# Designing an antibody against a helicase helix-turn-helix protein

The target is the helicase helix-turn-helix domain-containing protein from Pseudobacteroides cellulosolvens: MKTSTIEDHLSTFVASGELKISELIEQPRLDLIVSAFKKHGTAFIQPVKEELRDDVTYGELKLVKAYLMSGRY

The starting antibody has heavy (HC) and light (LC) variable domains, each numbered sequentially: VH: EVQLVESGGGLVQPGRSLRLSCAASGFTFSDENMHWVRQVPGKGLEWVSGISSSGSYAGYVKSVKGRFTISRDNAKNSLYLQMNSLRAEDTALYYCVKLMDYVKDESESDSWGQGTLVTVSS VL: DIQMTQSPSTLSASVGDRVTITCRASQSVLRALAWYQQKPGKAPKFLIYKASNLARGTPSRFSGSGDGTEFSLTISSLQPDDFATYYCLETFKTPFTFGQGTKVEIK

This is the structural model for those sequences.
């Protein structure tokens, strides 16, 4: 199974509440990504990736986006 | 107090160009995504375009993609919409909009200008 | 692109009525859904964000619910100030899409 496929499944579970974001991303890192989403808005993943560059992966951005949209934060 | 003041609307012929401006005040403009929303008088709302706070990402509704360009100047607290190859269906009241960043405190809200009217007619 | 289908298009009601307006998205927009009120000659007024959160200044008789593809706005006891047109907006991805609107009229 490819890493991107695993991340897609994890994002689905985070969005549904079946998997907690705390099991996937440590709090300091989560806080960093959430701050970037606050700055750039939730619809635009590219500005978040551009800001965080090598500190984050697209997979992590997907997971945090799903978490934010679930309302479970 | 957040204020958004649009300008640059008017009557233009089809195929011509027009540039809308929006002067922003009362918030940290460089921290916010900005948007253009239009409304034909008596009709519904249509999102036209949005731009990220840094200006590095922009999105457009399909009917204007390739003809309209959204831009911003954070040093001047200004948002722009360059409208090329105008068509009759672009006739509308154009609003400059700050959408709420819903991770901010509850005192933050959407802000809408009063709109600037664009009429595209022969 | 996401299609937003809002219903009904027009709703006749009396002061004191419970009013419910719905929006359906063609694909999940998670909770990135807002509601607006608009009166003639005015810019839209922000009512609800994240599907169910009241914006500052929104009266408590307004409530929102839903996630994913199905959303509703409810006014528990309609007041004279509430006769207006209501729109939903998804802000999940560009292009953002408004519903076509629901005009709430006095019966």
């Amino acid at each position: 199974m490819k890493t991107s496929t695993i991340e897609d499944h994890l994002s689905t579970f985070v969005a549904s509440g079946e998997l907690k974001i705390s099991e996937l991303i440590e709090q300091p890192r989560l806080d960093l990504i959430v701050s970037a989403f606050k700055k750039h808005g939730t619809a635009f993943i590219q500005p978040v990736k551009e800001e965080l560059r090598d500190d984050v992966t697209y997979g992590e951005l997907k997971l945090v986006k799903a978490y934010l949209m679930s309302g479970r934060y | 107090e957040v204020q958004l003041v649009e300008s640059g609307g008017g009557l233009v012929q089809p195929g011509r160009s027009l540039r809308l401006s929006c002067a922003a005040s009362g918030f940290t403009f460089s921290d916010e995504n900005m948007h253009w929303v239009r409304q034909v008088p008596g009709k519904g709302l249509e999102w036209v375009s949005g731009i990220s706070s840094s200006g590095s990402y922009a999105g457009y509704v399909k009917s204007v993609k390739g003809r309209f360009t959204i831009s911003r100047d954070n040093a001047k607290n200004s948002l722009y919409l360059q409208m090329n190859s105008l068509r009759a269906e672009d006739t509308a009241l154009y609003y400059c909009v700050k959408l709420m960043d819903y991770v901010k405190d509850e005192s933050e809200s959407d802000s809408w200008g009063q709109g600037t009217l664009v009429t595209v007619s022969s | 692109d996401i299609q937003m289908t809002q219903s009904p298009s027009t709703l006749s009601a009396s002061v004191g009525d419970r009013v419910t307006i719905t929006c359906r998205a063609s694909q999940s927009v998670l909770r990135a859904l807002a509601w607006y009120q608009q009166k003639p000659g005015k810019a839209p007024k922000f009512l609800i964000y994240k599907a169910s959160n009241l914006a500052r200044g929104t009266p408590s008789r307004f409530s929102g619910s839903g996630d994913g593809t199905e959303f509703s706005l409810t006014i528990s006891s309609l007041q004279p100030d509430d006769f207006a047109t209501y729109y939903c907006l998804e802000t999940f991805k560009t292009p953002f899409t408004f519903g076509q609107g629901t005009k709430v009229e006095i019966k």

All structures and outcomes here are computed predictions, plausible but never measured.

## 1. HC D31G, HC N33K and LC F92Y

HC N33 rests against target F44, while HC D31 grazes target K39 and LC F92 brushes target A43 and K65. What happens to binding with these three substitutions?

It probably deteriorates. The mutant cannot be placed reliably on the target. Lysine may fit poorly beside F44, but the three effects cannot be separated.

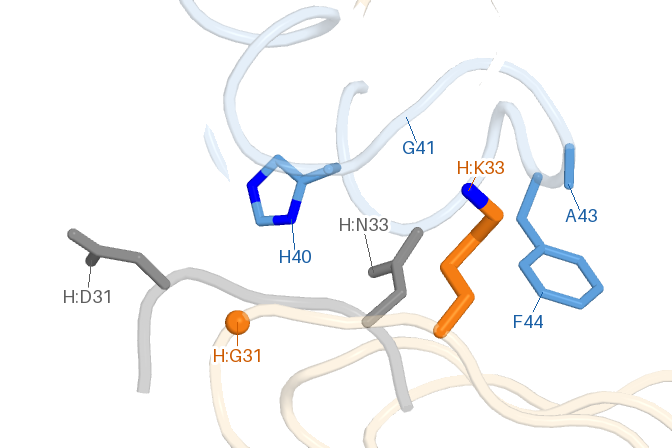
HC N33K and D31G near target H40, G41, A43 and F44, with old side chains gray, new ones orange and target residues blue. The close-ups each come from a single predicted structure, whose polar contacts are dashed; only those that persist from model to model count as bonds in the text.

## 2. HC S53G, HC D101V and LC F96L

HC S53 skims target K39 and H40, HC D101 skims target K38 and K39, and LC F96 leans on target A43. Would I regret ordering this mutant?

Probably, since predicted binding gets worse. Its position is uncertain, though losing an acid near two lysines could contribute.

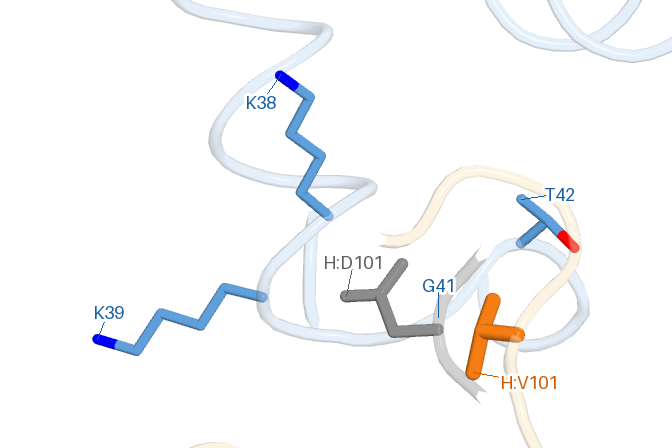
HC D101V overlaid on the parent's pose, with target K38, K39, G41 and T42.

## 3. HC Y57R

The parent's tyrosine lies against target F44, Q46 and P47. Is arginine here bad news?

Yes, binding is predicted to weaken. No dependable complex emerges, but a flexible, charged side chain plausibly covers phenylalanine and proline less well than an aromatic ring does.

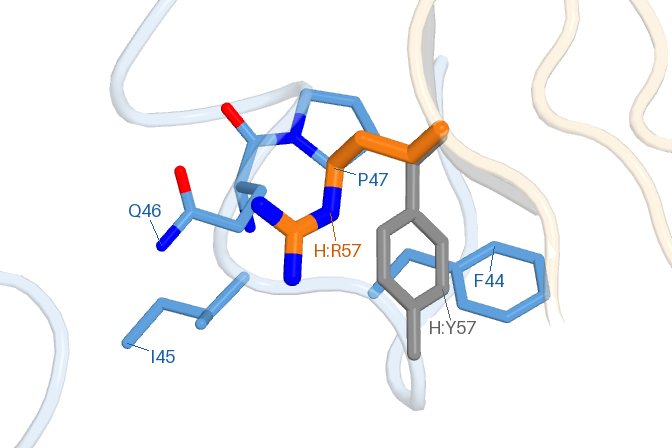
HC Y57R overlaid on the parent's pose, with target F44, I45, Q46 and P47.

## 4. HC D101F, HC Y102M and LC A32Y

HC Y102 and LC A32 both contact target M69, and HC D101 just reaches target K38 and K39. Which way does this trio shift affinity?

Likely downward. The binding geometry is unresolved; two new rings might crowd the interface, or the old one might be missed.

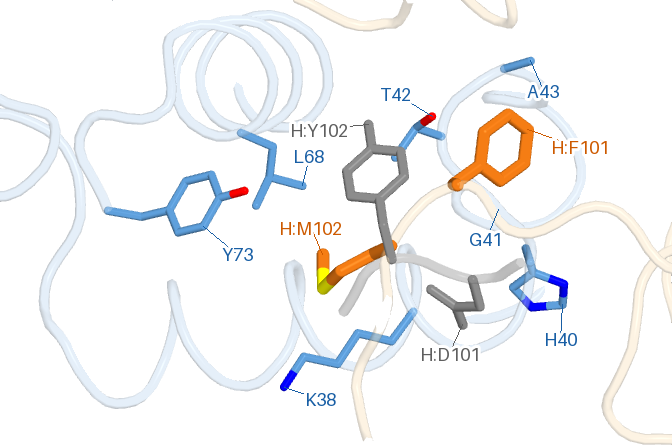
HC Y102M and D101F overlaid on the parent's pose, with target K38, H40 to A43, L68 and Y73.

## 5. LC L30F

This leucine in the first LC loop has no consistent target contact. What happens to binding when it becomes phenylalanine?

It probably stays level, so the parent is kept. The mutant's placement is doubtful, and the extra bulk brings no evident benefit.

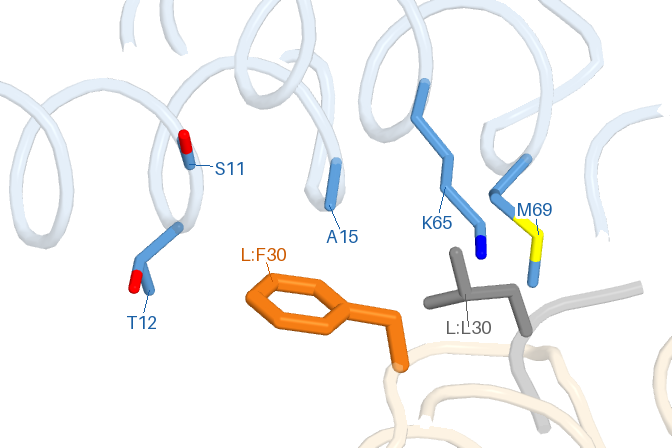
LC L30F near target S11, T12, A15, K65 and M69.

## 6. LC F96I

LC F96 sits against target A43. Is isoleucine an order I'd regret?

Not really, as predicted binding is about unchanged, and the parent stays. The new contacts are uncertain, but another hydrophobic side chain may serve equally well against a small alanine.

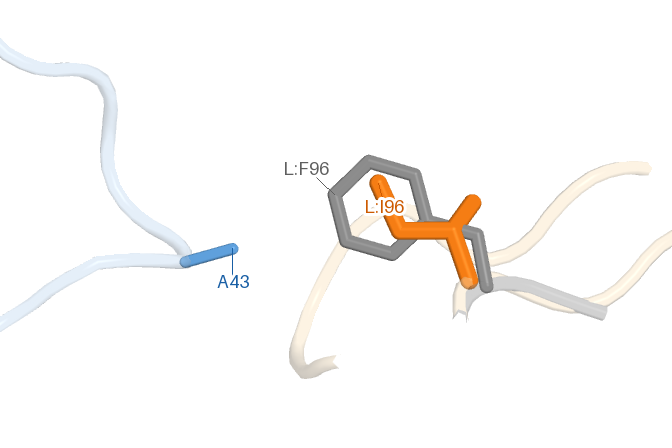
LC F96I overlaid on the parent's pose, with target A43.

## 7. HC S52F, HC Y102N and LC R31D

HC S52 lightly touches target F44 and P47, while HC Y102 and LC R31 meet target M69. Do these substitutions spell bad news?

Yes, predicted binding declines. Without a trustworthy structure, one guess is that two short polar residues leave the methionine poorly covered.

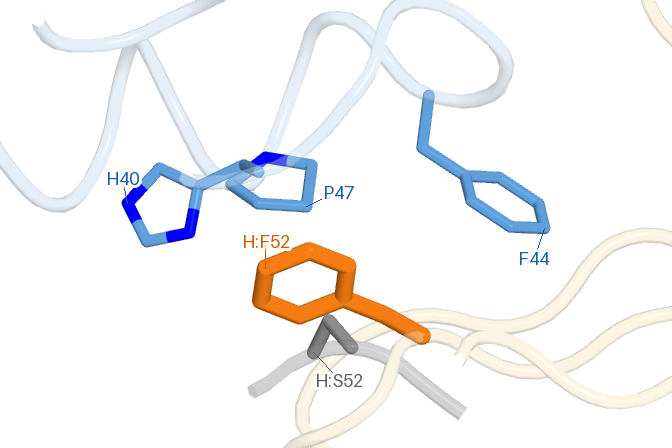
HC S52F near target H40, F44 and P47.

## 8. HC N33L, HC S53E and HC Y57V

HC N33 and Y57 share target F44, with Y57 also covering target Q46 and P47. HC S53 grazes target K39 and H40. Where does affinity go when all three change?

It likely drops, and the model finds no convincing fit. Losing the ring at HC 57 is one suspect among three.

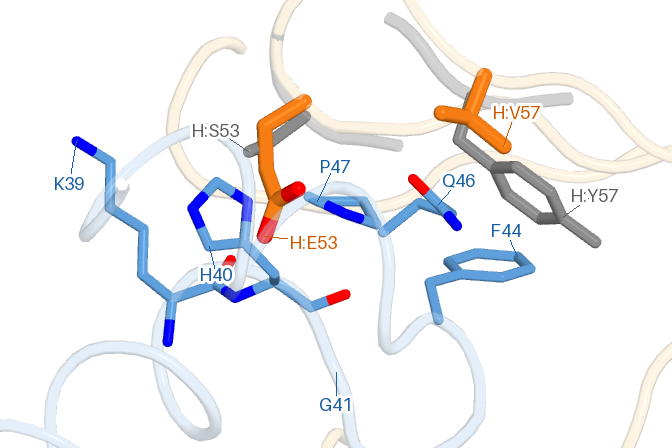
HC Y57V and S53E overlaid on the parent's pose, with target K39, H40, G41, F44, Q46 and P47.

## 9. HC G50Y, HC Y57K and HC Y102L

HC G50 skims target F44, HC Y57 covers target F44, Q46 and P47, and HC Y102 meets target M69. What becomes of binding?

It probably worsens, with no clear bound arrangement. Two contacting rings disappear and another arrives where space may be tight, so blame is hard to assign.

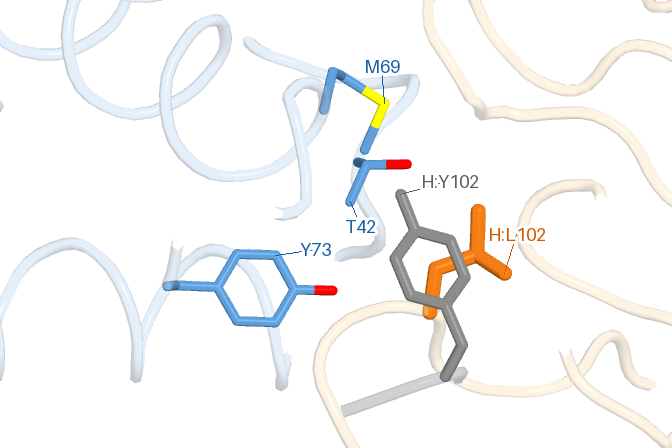
HC Y102L overlaid on the parent's pose, with target T42, M69 and Y73.

## 10. LC A32S

LC A32 nestles against target M69. Would I be sorry to order serine instead?

Not really; binding is expected to stay similar, and the parent remains. The geometry is uncertain, but serine may be small enough to fit the same space.

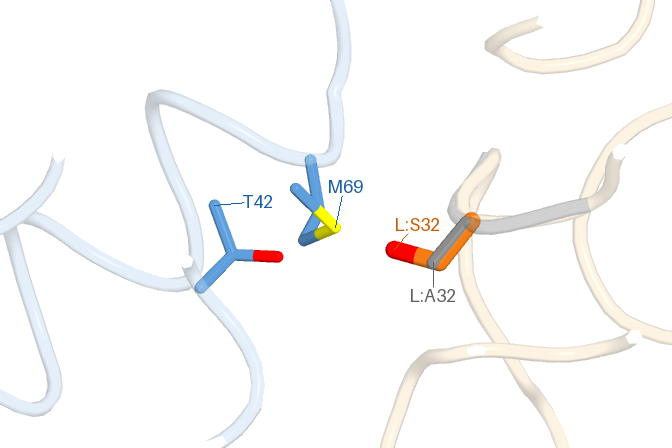
LC A32S overlaid on the parent's pose, with target T42 and M69.

## 11. HC D101W

HC D101 makes only glancing contact with target K38 and K39. Is tryptophan bad news here?

Yes, predicted binding suffers. The complex is poorly defined, but this single substitution suggests that a small acid suits the spot better than a bulky hydrophobe, consistent with mutants 2 and 4.

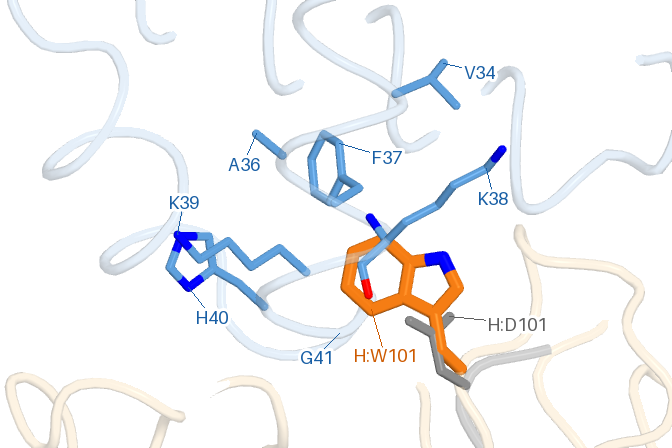
HC D101W overlaid on the parent's pose, with target V34 and A36 to G41.

## 12. HC D105P

This aspartate in the third HC loop makes no lasting target contact. In which direction does proline move affinity?

Sharply upward, the model predicts, and this mutant becomes the parent. The proline has no stable contact either, but the antibody shifts on the target. HC D101 and V103 now press against target G41, and D101 hydrogen-bonds to the backbone of target T42. Proline restricts backbone rotation, so it may hold the loop in a shape that presents these neighbors better.

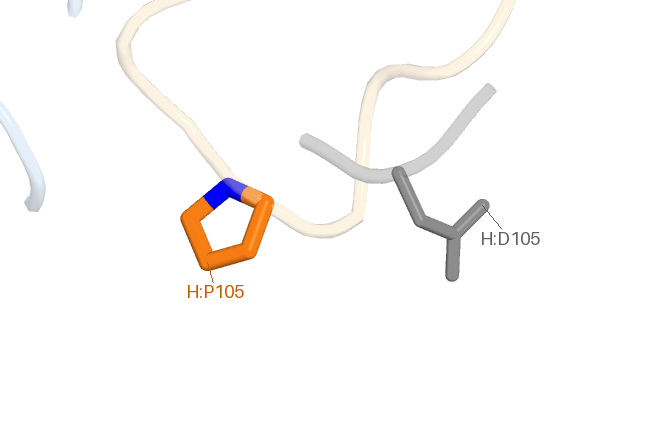
HC D105P with the old binder overlaid on the new pose, and no target residue close enough to draw.

## 13. HC E108S

HC E108, further along that loop, also lacks a regular target contact. What happens to binding with serine?

It probably improves, making this the new parent. The serine stays off the target, but HC P105 now meets target K38, while HC V103 leaves target G41. The effect looks indirect, perhaps a small adjustment of the loop.

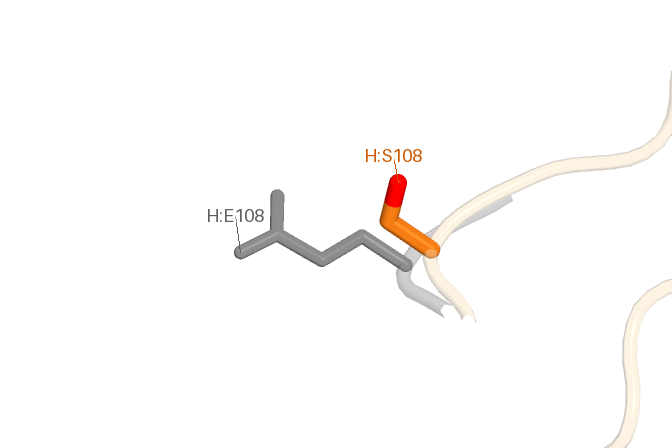
HC E108S, with no target residue close enough to draw.

## 14. HC P105F, LC K93A and LC F96D

HC P105 rests on target K38, LC K93 brushes target K65, and LC F96 contacts target A43. Would I regret this combination?

Very probably, because predicted binding gets far worse. None of the new residues holds a contact. LC T94 gains a hydrogen bond to the backbone of target A43 but loses its packing against target F44. Freeing the HC loop and putting a charge into a hydrophobic contact could both cost binding.

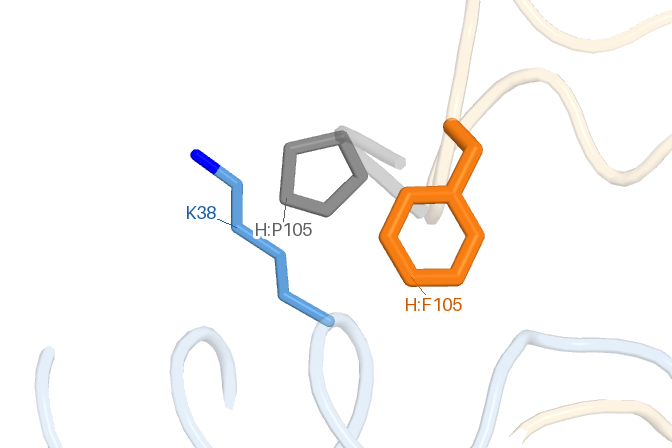
HC P105F near target K38.

## 15. HC Y102F, HC E106D and LC L30G

In the current parent, HC Y102 lies against target M69 and hydrogen-bonds to its backbone. LC L30 contacts target A15, A66 and M69, while HC E106 has no consistent partner. Is this set bad news?

No, it is predicted to be good news, and all three carry forward. HC F102 keeps the packing without the hydrogen bond, HC D106 stays off the target, and LC G30 only skims target A15, M69 and S70.

Nearby, LC R31 gains a backbone-to-backbone hydrogen bond with target M69, LC A32 settles against that methionine, and framework residue LC D67 forms a salt bridge with target R72. Removing the leucine may let the LC approach more closely, though no substitution is tested alone.

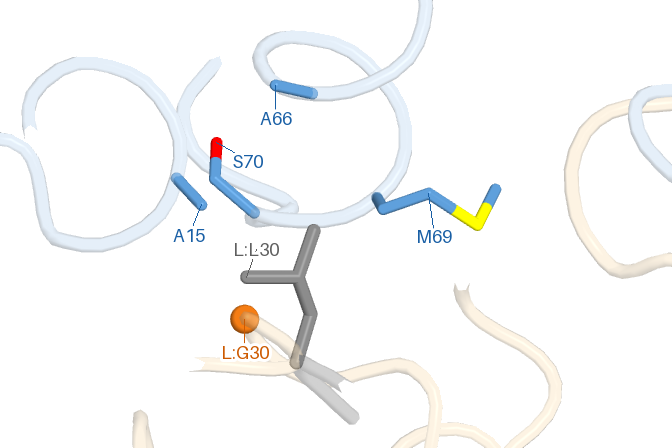
LC L30G near target A15, A66, M69 and S70.

## 16. HC Y57H

HC Y57 covers target F44, Q46 and P47 and now also hydrogen-bonds to Q46. Which way does histidine push affinity?

Likely neither way, so the parent keeps its tyrosine. Histidine contacts target Q46 and E50 and hydrogen-bonds to E50, while HC S56 loses its own bond to E50. The new interactions may roughly offset those lost, including the packing on F44 and P47.

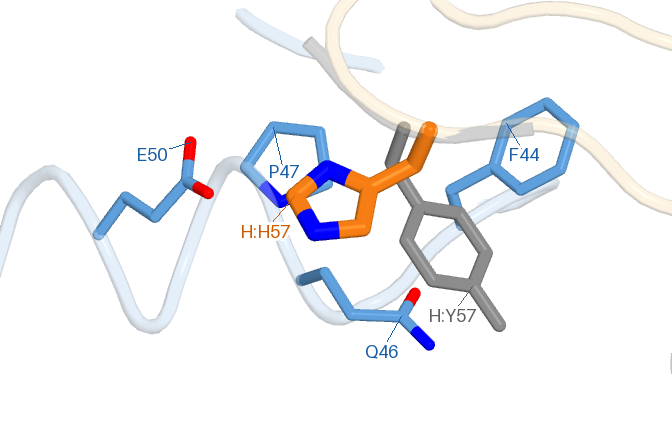
HC Y57H near target F44, Q46, P47 and E50.

## What this target wants

The best design is mutant 15, predicted to bind far better than the start, with a confidently modelled interface. It carries HC Y102F, D105P, E106D and E108S, plus LC L30G.

Its sequences are: VH: EVQLVESGGGLVQPGRSLRLSCAASGFTFSDENMHWVRQVPGKGLEWVSGISSSGSYAGYVKSVKGRFTISRDNAKNSLYLQMNSLRAEDTALYYCVKLMDFVKPDSSSDSWGQGTLVTVSS VL: DIQMTQSPSTLSASVGDRVTITCRASQSVGRALAWYQQKPGKAPKFLIYKASNLARGTPSRFSGSGDGTEFSLTISSLQPDDFATYYCLETFKTPFTFGQGTKVEIK

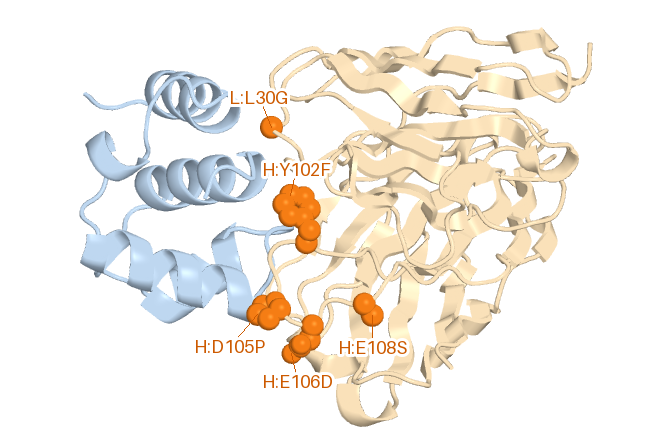
The final complex, with the target pale blue, the binder pale orange and side chains that differ from the start as orange spheres.

The predictions favor covering two hydrophobic target residues. Target F44 is surrounded by HC N33, S52 and Y57 and LC T94, with LC F96 on neighboring target A43. Target M69 meets HC F102, LC A32 and LC F92. HC 57 appears to want a ring that can hydrogen-bond, LC 96 a hydrophobe and LC 32 something small. An aromatic at HC 102 and glycine at LC 30 look useful, though the evidence comes from combined substitutions.

Between these patches, the predictions favor proline at HC 105 and serine at HC 108, in a loop that puts HC D101 against target G41 and T42, and HC V103 against target K38, T42 and L68. Polar contacts complete the modelled interface: HC N33 to the target H40 backbone, HC S56 to target E50, LC R31 to the target M69 backbone and LC D67 to target R72.

The predictions argue against arginine at HC 57 and tryptophan at HC 101. Less certainly, they also discourage replacing HC P105 or putting a charge at LC 96.